Researcher: I want to understand what a nanobody needs in order to hold one face of a glycosyltransferase 2-like domain-containing protein. The site is chemically mixed. Leu72, Pro73, Ile76, Pro77, Ile135 and Val140 offer greasy surface, while Gln47, Arg49, Asn53 and Arg136 are polar or charged, and a loop from Phe79 to Thr83 exposes much of its backbone. How can one small binder satisfy all of that? The sequences, each numbered sequentially from its first residue, are:

Target: MKDMPDVIVLRPNHRSSVAYAWNCCLREAWDRGADSALIVNNDIVFQPRAYENLLEVCREHPEYGIVSMAELPDDIPKFHGTTIVPGARFSAFLERRFIWDRVGGFDTRFRPAYWEDADFLRRSRDAGIPVGLTIRAACVHAHFGSTPGVIGRVRRDLYYRRNRRRYASKWGDDRR
Starting nanobody: EVQLVESGGGLVQAGGSLRLSCVASGIDVEYSIMAWYRQPPGNERDWVATISGDEIYYADSVKGRFTVSRDNAKNTLYLQMNSLEPEDTATYYCWDLQNDIWGQGTLVTVSS

The predicted pose of the binder on its target:
Amino acid sequence: MKDMPDVIVLRPNHRSSVAYAWNCCLREAWDRGADSALIVNNDIVFQPRAYENLLEVCREHPEYGIVSMAELPDDIPKFHGTTIVPGARFSAFLERRFIWDRVGGFDTRFRPAYWEDADFLRRSRDAGIPVGLTIRAACVHAHFGSTPGVIGRVRRDLYYRRNRRRYASKWGDDRR
Amino acid sequence: EVQLVESGGGLVQAGGSLRLSCVASGIDVEYSIMAWYRQPPGNERDWVATISGDEIYYADSVKGRFTVSRDNAKNTLYLQMNSLEPEDTATYYCWDLQNDIWGQGTLVTVSS
Repeated sequence: MKDMPDVIVLRPNHRSSVAYAWNCCLREAWDRGADSALIVNNDIVFQPRAYENLLEVCREHPEYGIVSMAELPDDIPKFHGTTIVPGARFSAFLERRFIWDRVGGFDTRFRPAYWEDADFLRRSRDAGIPVGLTIRAACVHAHFGSTPGVIGRVRRDLYYRRNRRRYASKWGDDRR
Repeated sequence: EVQLVESGGGLVQAGGSLRLSCVASGIDVEYSIMAWYRQPPGNERDWVATISGDEIYYADSVKGRFTVSRDNAKNTLYLQMNSLEPEDTATYYCWDLQNDIWGQGTLVTVSS
């Protein structure tokens, strides 16, 4: 698996959706001939050795379609005796071209955010492609002094509930 | 190179207390993600607690009885264990999550 050595910074329009923005970045990487791409959301700061450790984990797990960095502090409790667990955190993640070729990109009907991750992870699981989250590579949100207010939290909750219904409709009355 | 050395284990009666130490070299515990794990005899390692910056997380089985702290000047992580029970009997390890380095462990035996 060839890693992309150069850093490419894309700033997609988040007003459309997070899924659309990620797909734009991934497609650009594939169009440039990359076999894998590291996608980093705005305002993410890497902990020491995060990039080099992520690449080590990827080499140890060539079967993983995605390896993502743990986001501190929220992801710390997920690690119980191992440095990698099933699942993903889409703050900073390395996606391999082969999972895109098998399951496609993120479903942009989950807008503006939420449940696009659960949908992708379900498609990955159905395809038999493992994904992993590692604490060996960790990141934090940089503090820009903005925390969502009560109205912002209510608005995000409404998006969450609406997209949960969209997920249920897409998959029917299915099981996980 | 990173090394972690645990100490402070021993035999204690139920209801008693012990403080374990994990002395680190090759890293700064202040800026590290560190954890305590324990391995009961004949069982897998179980998570006890994790510390990162100002955040500390505990397993439900030890919450309220165990306290993690650190001394940055001594580059040492501590586990204060109070109200010990026989099921706390285990070899206790400290773990540097980012480097995936474990100490050699210190045995705690809690007698009835």

Modeller: We can take it one variant at a time, each compared with the working design, which changes only when a variant is predicted to beat it. Structures and outcomes alike come from computation; nothing here has been tested at the bench.

Researcher: Start with p.Tyr57Lys/p.Gln98Lys. Tyr57, in CDR2, packs against the target's Ile76. Gln98, in CDR3, only grazes a ring of residues from Gln47 to Ala138. What's the binding verdict?

Modeller: Unfavorable: weaker binding is predicted, and the starting design stays. The model finds no reliable placement for either lysine, so the contacts don't explain the loss, and the two mutations can't be separated here.

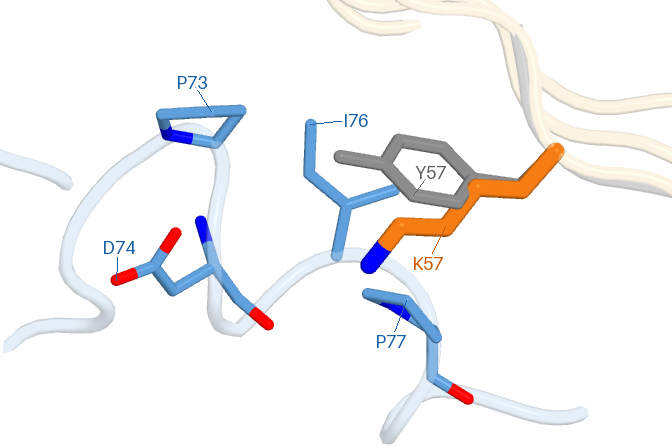
p.Tyr57Lys laid onto the earlier design's pose, with the old side chain gray, the new one orange and target residues Pro73, Asp74, Ile76 and Pro77 blue. Throughout, dashed lines are the polar contacts of just the one model drawn; the text follows the consensus of the predictions, so the two can differ.

Researcher: For my report, briefly: what is the expected effect of p.Ser52Phe/p.Trp95Ser? Ser52 in CDR2 lightly touches Leu72 and Ile76, and Trp95 in CDR3 covers Gly81, Thr82 and Thr83.

Modeller: No real effect is expected, so the working design is unchanged. Phe52 packs on Gln47, Leu72 and Val140, while Ser95 has no lasting contact. Perhaps the new aromatic surface offsets the lost one, though the pair can't prove it.

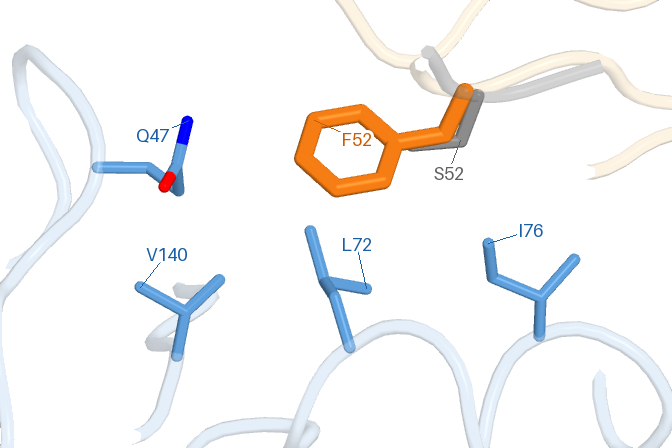
p.Ser52Phe beside target residues Gln47, Leu72, Ile76 and Val140.

Researcher: Next, p.Glu55Gln/p.Leu97Lys. Glu55 in CDR2 rests on Pro73, and Leu97 in CDR3 on Ile135. Would one anticipate weaker binding than the working design gives?

Modeller: Yes, weaker binding is anticipated, and neither mutation is kept. Neither new side chain has a trustworthy position. A charged lysine in place of a leucine beside Ile135 is a plausible culprit, but Glu55 changed too.

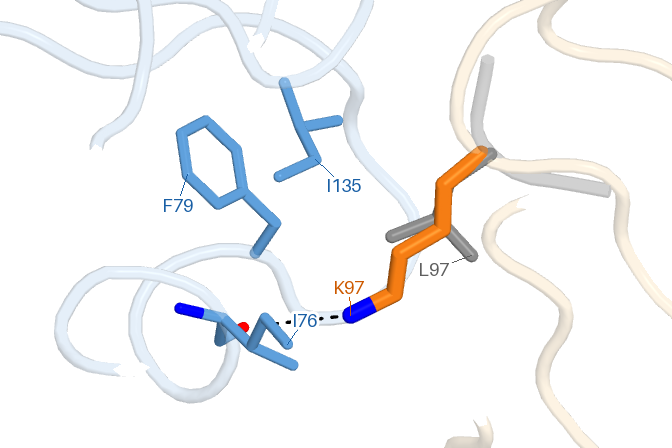
p.Leu97Lys near target residues Ile76, Phe79 and Ile135.

Researcher: Now p.Tyr57Lys alone, again replacing the tyrosine that packs on Ile76. Is it a gain-of-affinity substitution?

Modeller: No, predicted affinity is essentially unchanged, and Tyr57 stays. Lys57 packs on Pro73 instead, so one modest contact seems to replace another. This also suggests that the earlier double-lysine loss came from Gln98Lys or from the combination, not from Tyr57Lys by itself.

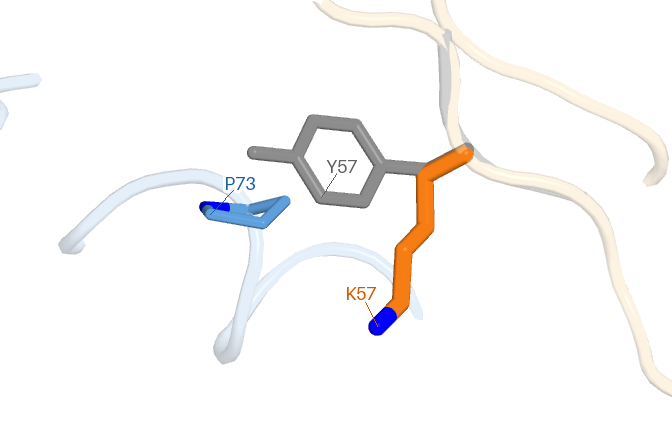
p.Tyr57Lys, with the old binder laid onto the new pose, beside target residue Pro73.

Researcher: How does p.Gln98Phe/p.Asp100Thr alter the way the binder recognises the target? Gln98 is still the loosely placed CDR3 residue, and Asp100, also in CDR3, packs on Thr83.

Modeller: Predicted recognition worsens, and both original residues remain. The model places neither new side chain with confidence. A large, greasy phenylalanine may sit poorly among polar neighbours, but the loss can't be assigned to one mutation.

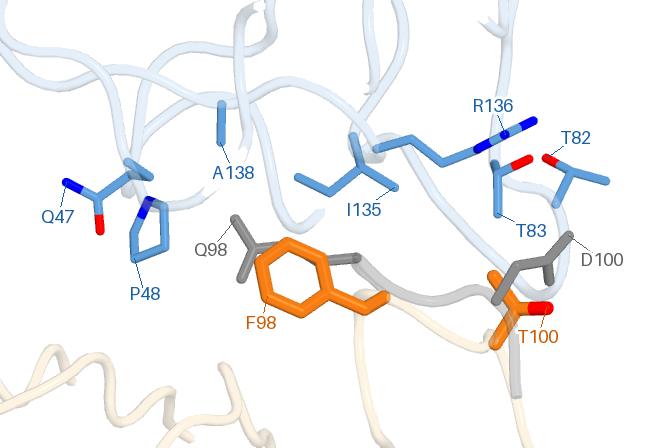
p.Gln98Phe/p.Asp100Thr near target residues Gln47, Pro48, Thr82, Thr83, Ile135, Arg136 and Ala138.

Researcher: Then p.Gln98Thr, on its own. What's the verdict when that loosely touching glutamine becomes a threonine?

Modeller: Favorable: stronger binding is predicted, and Thr98 enters the working design. Its backbone now hydrogen-bonds to Arg136. A likely reason is that the shorter side chain lets the loop settle closer.

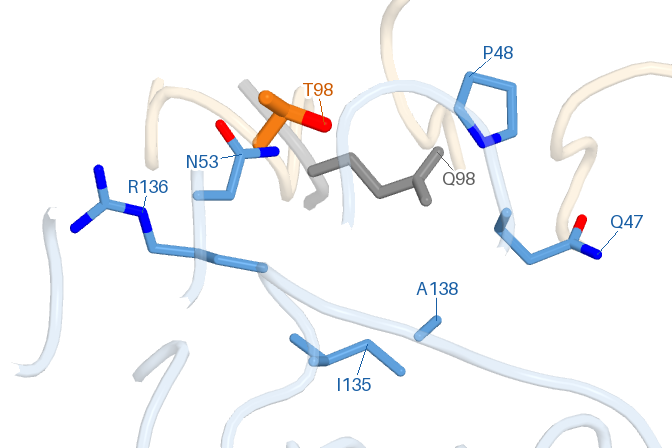
p.Gln98Thr beside target residues Gln47, Pro48, Asn53, Ile135, Arg136 and Ala138.

Researcher: With Thr98 in place, what is the expected effect of p.Tyr57Trp? In this design Tyr57 packs on Leu72, Pro73 and Ile76.

Modeller: It is expected to enhance binding, and Trp57 is carried forward. It packs on Leu72, Pro73 and Val140. Elsewhere, Ile33 gains Gln47, Glu44 packs on His80, and the backbone of Arg45 hydrogen-bonds to His80. Tryptophan's larger aromatic surface probably suits this greasy patch.

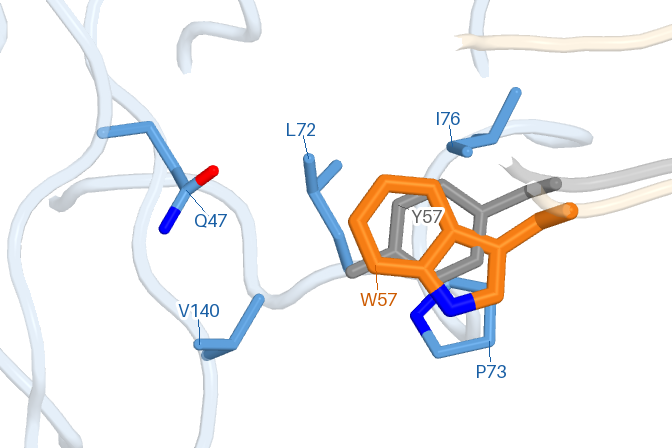
p.Tyr57Trp against target residues Gln47, Leu72, Pro73, Ile76 and Val140.

Researcher: Would p.Ile33Leu/p.Ile56Thr be anticipated to bind less well than the working design? Ile33 in CDR1 packs on Gln47; Ile56 in CDR2 has no lasting contact.

Modeller: No, better binding is anticipated, and both mutations are kept. Leu33 now packs on Leu72, a natural greasy pairing, while Thr56 still has no lasting contact. That makes Leu33 the easier one to explain, but the pair doesn't show which mutation matters.

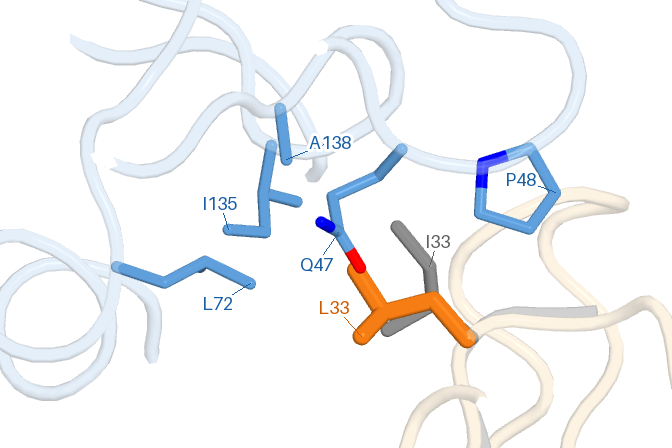
p.Ile33Leu near target residues Gln47, Pro48, Leu72, Ile135 and Ala138.

Researcher: Is p.Thr98Gln/p.Asp100Asn a gain-of-affinity change? Thr98 now packs on Pro48 and Arg49, with a backbone hydrogen bond to Asn53. Asp100 packs on Thr83.

Modeller: No, affinity is predicted to fall, so Thr98 and Asp100 stay. Gln98 packs on Pro48 and its side chain hydrogen-bonds to that residue's backbone, but the Arg49 and Asn53 contacts go. Asn100 still packs on Thr83. The lost contacts at 98 are a likely cause, though the removed charge at 100 may contribute.

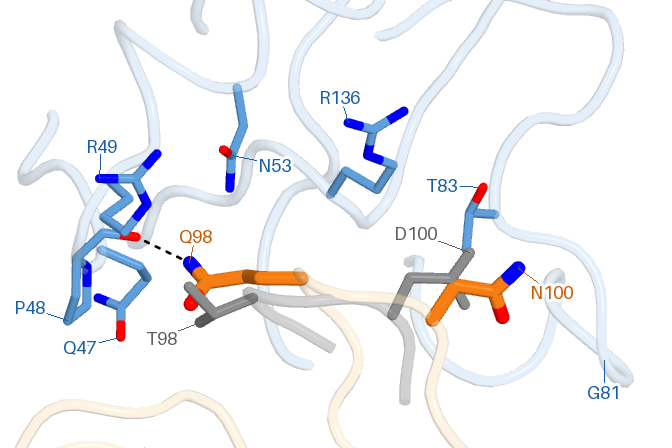
p.Thr98Gln/p.Asp100Asn near target residues Gln47, Pro48, Arg49, Asn53, Gly81, Thr83 and Arg136.

Researcher: And p.Thr98Ser, which trims that threonine but keeps its hydroxyl? How does recognition change?

Modeller: It is predicted to be about the same, so Thr98 stays. Ser98 still packs on Arg49 and keeps the backbone bond to Asn53. Its side chain hydrogen-bonds to the backbone of Pro48 in place of packing there, while Trp102 loses Gly81. Serine's similar size and polarity probably explain the near tie.

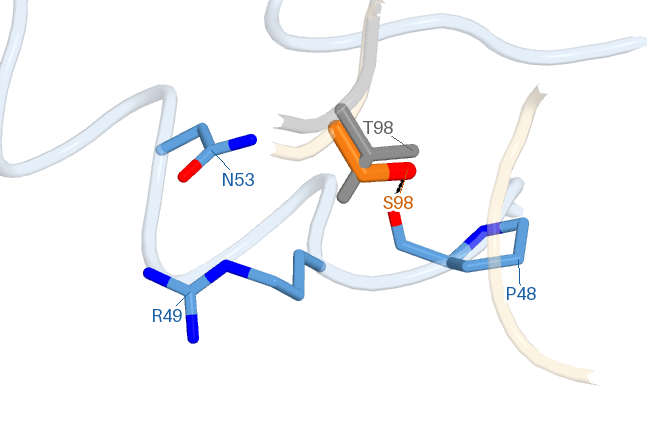
p.Thr98Ser beside target residues Pro48, Arg49 and Asn53.

Researcher: What's the verdict on p.Leu33Ile/p.Asn99Tyr? Leu33 packs on Leu72, and Asn99 in CDR3 only brushes Arg49.

Modeller: Strongly unfavorable: much weaker binding is predicted, and neither is kept. Ile33 touches Gln47, Pro48 and Leu72, and Tyr99 packs on Arg49, yet Tyr37's side chain loses its hydrogen bond to the backbone of Ile76. That one loss hardly explains so large a drop, and the two mutations remain tangled.

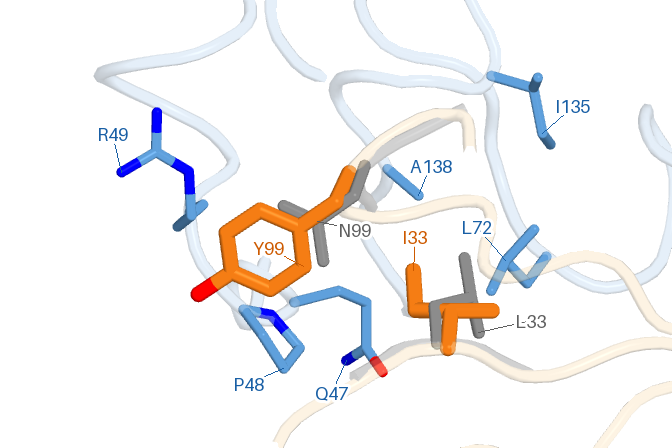
p.Leu33Ile/p.Asn99Tyr near target residues Gln47, Pro48, Arg49, Leu72, Ile135 and Ala138.

Researcher: For the report again: what is expected of p.Tyr31Trp? Tyr31 in CDR1 has only a glancing contact with Pro48.

Modeller: No real effect on binding is expected, and Tyr31 stays. Trp31 makes the same glancing contact, so the extra aromatic bulk apparently finds nothing to cover.

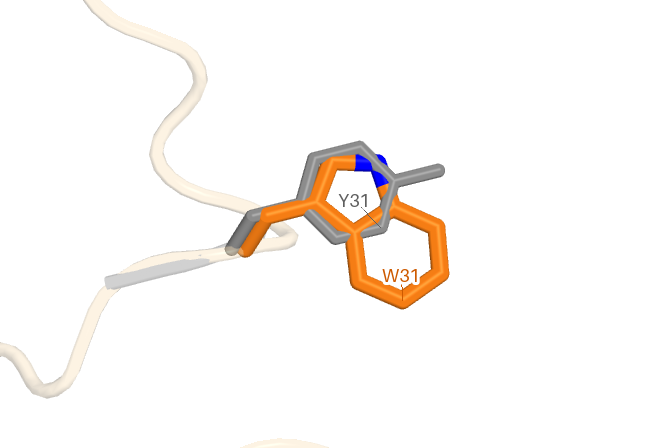
p.Tyr31Trp, with no target residue close enough to be drawn.

Researcher: Would p.Thr98Trp be anticipated to bind less well? It replaces the threonine that touches Pro48, Arg49 and Asn53.

Modeller: Yes, far weaker binding is anticipated, and Thr98 stays. Trp98 packs only on Pro48, losing Arg49 and the bond to Asn53. Trp95 gains Thr82, but Trp57 loses Val140. The side chain is probably too bulky for this spot.

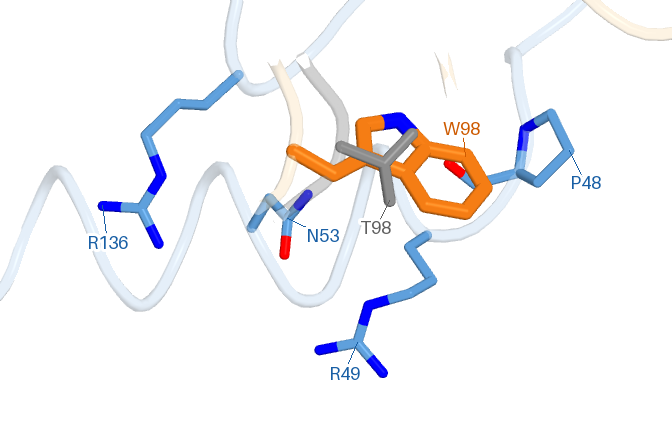
p.Thr98Trp near target residues Pro48, Arg49, Asn53 and Arg136.

Researcher: Is p.Ser52Thr/p.Trp95Gln a gain of affinity? Ser52 now hydrogen-bonds to Gln47 through its side chain, and Trp95 packs on Gly81 and Thr83.

Modeller: No, a large loss of affinity is predicted, and both residues stay. Neither replacement is placed reliably. Losing Trp95's aromatic surface may be costly, but the contacts can't confirm it or clear Ser52Thr.

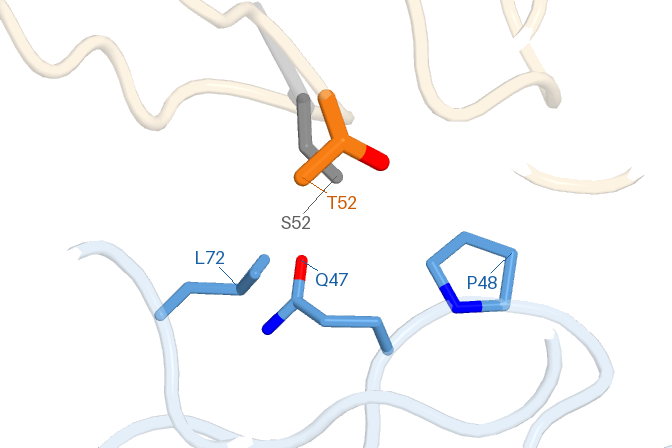
p.Ser52Thr near target residues Gln47, Pro48 and Leu72.

Researcher: How does p.Leu33Gly alter recognition, given that Leu33 packs on Leu72?

Modeller: Predicted recognition worsens greatly, so Leu33 stays. Gly33 has no lasting contact. Trp47 gains Pro73 and Trp95 gains Ile135, but these don't compensate. As a single mutation, it points to a real need for a greasy side chain here.

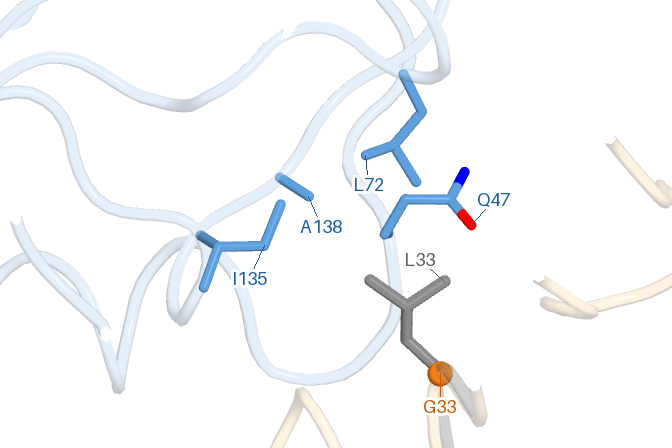
p.Leu33Gly near target residues Gln47, Leu72, Ile135 and Ala138.

Researcher: What's the verdict on p.Thr98Leu, a greasy replacement of middling size for the same threonine?

Modeller: Unfavorable: weaker binding is predicted, and Thr98 stays. Leu98 packs on Pro48 and its backbone bonds to both Asn53 and Arg136, but the Arg49 packing is gone; Trp95 gains Thr82. The missing hydroxyl may matter in these polar surroundings.

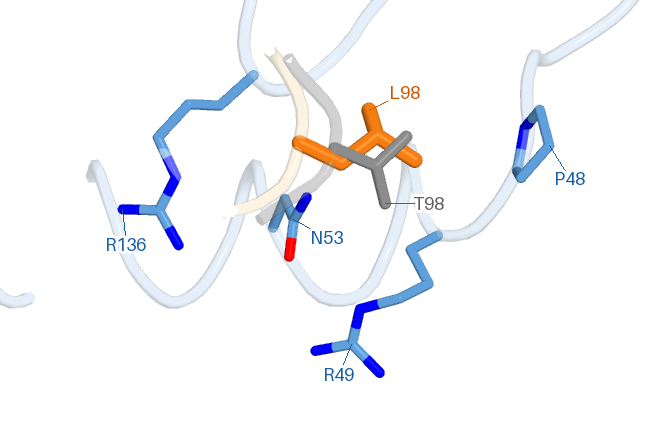
p.Thr98Leu beside target residues Pro48, Arg49, Asn53 and Arg136.

Researcher: And the expected effect of p.Asn99Asp, which puts a negative charge where Asn99 brushes Arg49?

Modeller: No real effect is expected, and Asn99 stays. Asp99 does form a salt bridge with Arg49, but its benefit is perhaps cancelled by the cost of stripping water from both charges.

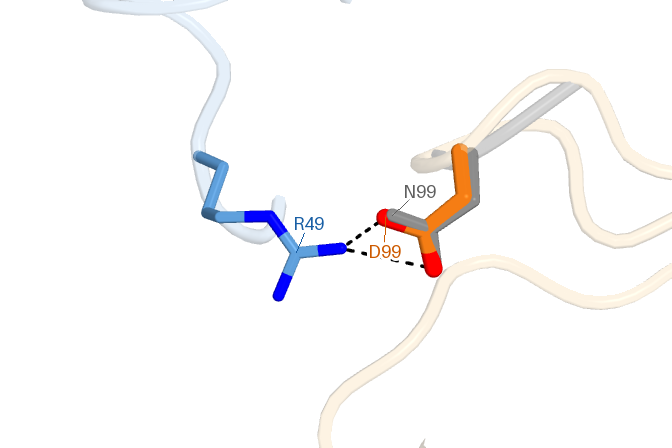
p.Asn99Asp beside target residue Arg49.

Researcher: Would p.Leu97Gln/p.Asp100Thr be anticipated to bind less well? Leu97 packs on Ile135, and Asp100 on Thr83.

Modeller: Yes, far weaker binding is anticipated, and neither is kept. Gln97 packs on Arg136, and its side chain hydrogen-bonds to the backbones of Ile135 and Arg136; Thr100 still packs on Thr83. Trp95 gains Ile135, but Tyr37 loses its bond to Ile76, Glu44 loses His80 and Trp47 loses Pro77. Trading leucine's greasy contact for polar ones is a likely factor, though Asp100Thr may share the blame.

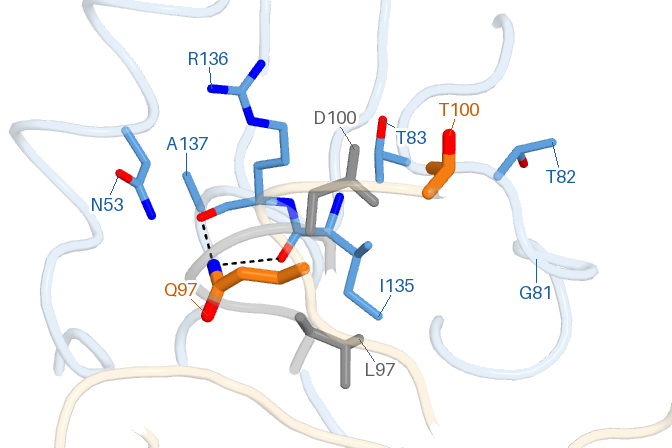
p.Leu97Gln/p.Asp100Thr near target residues Asn53, Gly81, Thr82, Thr83, Ile135, Arg136 and Ala137.

Researcher: So where does the working design end up?

Modeller: It carries p.Ile33Leu/p.Ile56Thr/p.Tyr57Trp/p.Gln98Thr, and is predicted to bind far better than the starting nanobody.

Final design: EVQLVESGGGLVQAGGSLRLSCVASGIDVEYSLMAWYRQPPGNERDWVATISGDETWYADSVKGRFTVSRDNAKNTLYLQMNSLEPEDTATYYCWDLTNDIWGQGTLVTVSS

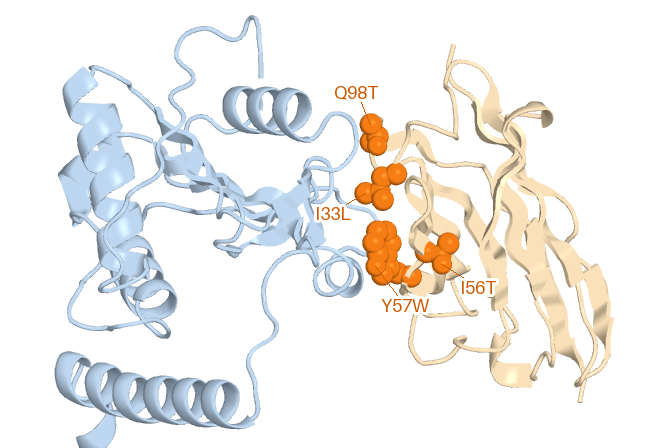
The whole final complex, target pale blue and binder pale orange, with the side chains that differ from the start as orange spheres.

Researcher: What, then, does this target want from a binder?

Modeller: The predictions favor greasy side chains over its greasy patches. Position 33 wants leucine against Leu72; glycine is much worse, while isoleucine was only tested alongside other changes. Position 57 favors tryptophan over Leu72, Pro73 and Val140, with tyrosine and lysine roughly equal behind it. Leu97 belongs on Ile135, and both polar replacements came with losses, though always with a partner mutation.

Position 98 wants something small with a hydroxyl, threonine or serine, near Pro48, Arg49 and Asn53. Leucine is worse and tryptophan much worse; glutamine also looks inferior.

Keeping Trp95 over Gly81 and Thr83 seems prudent, but the evidence is mixed: one paired replacement was neutral, another very poor. Asp100 is likewise best left alone, since every variant that changed it was worse, though never by itself. In the framework, Tyr37, Glu44, Arg45 and Trp47 support the loops through Ile76, Pro77 and the Phe79–His80 stretch.

Avoid bulk at 98, and don't count on added contacts alone: the new salt bridge from position 99 brought no predicted gain.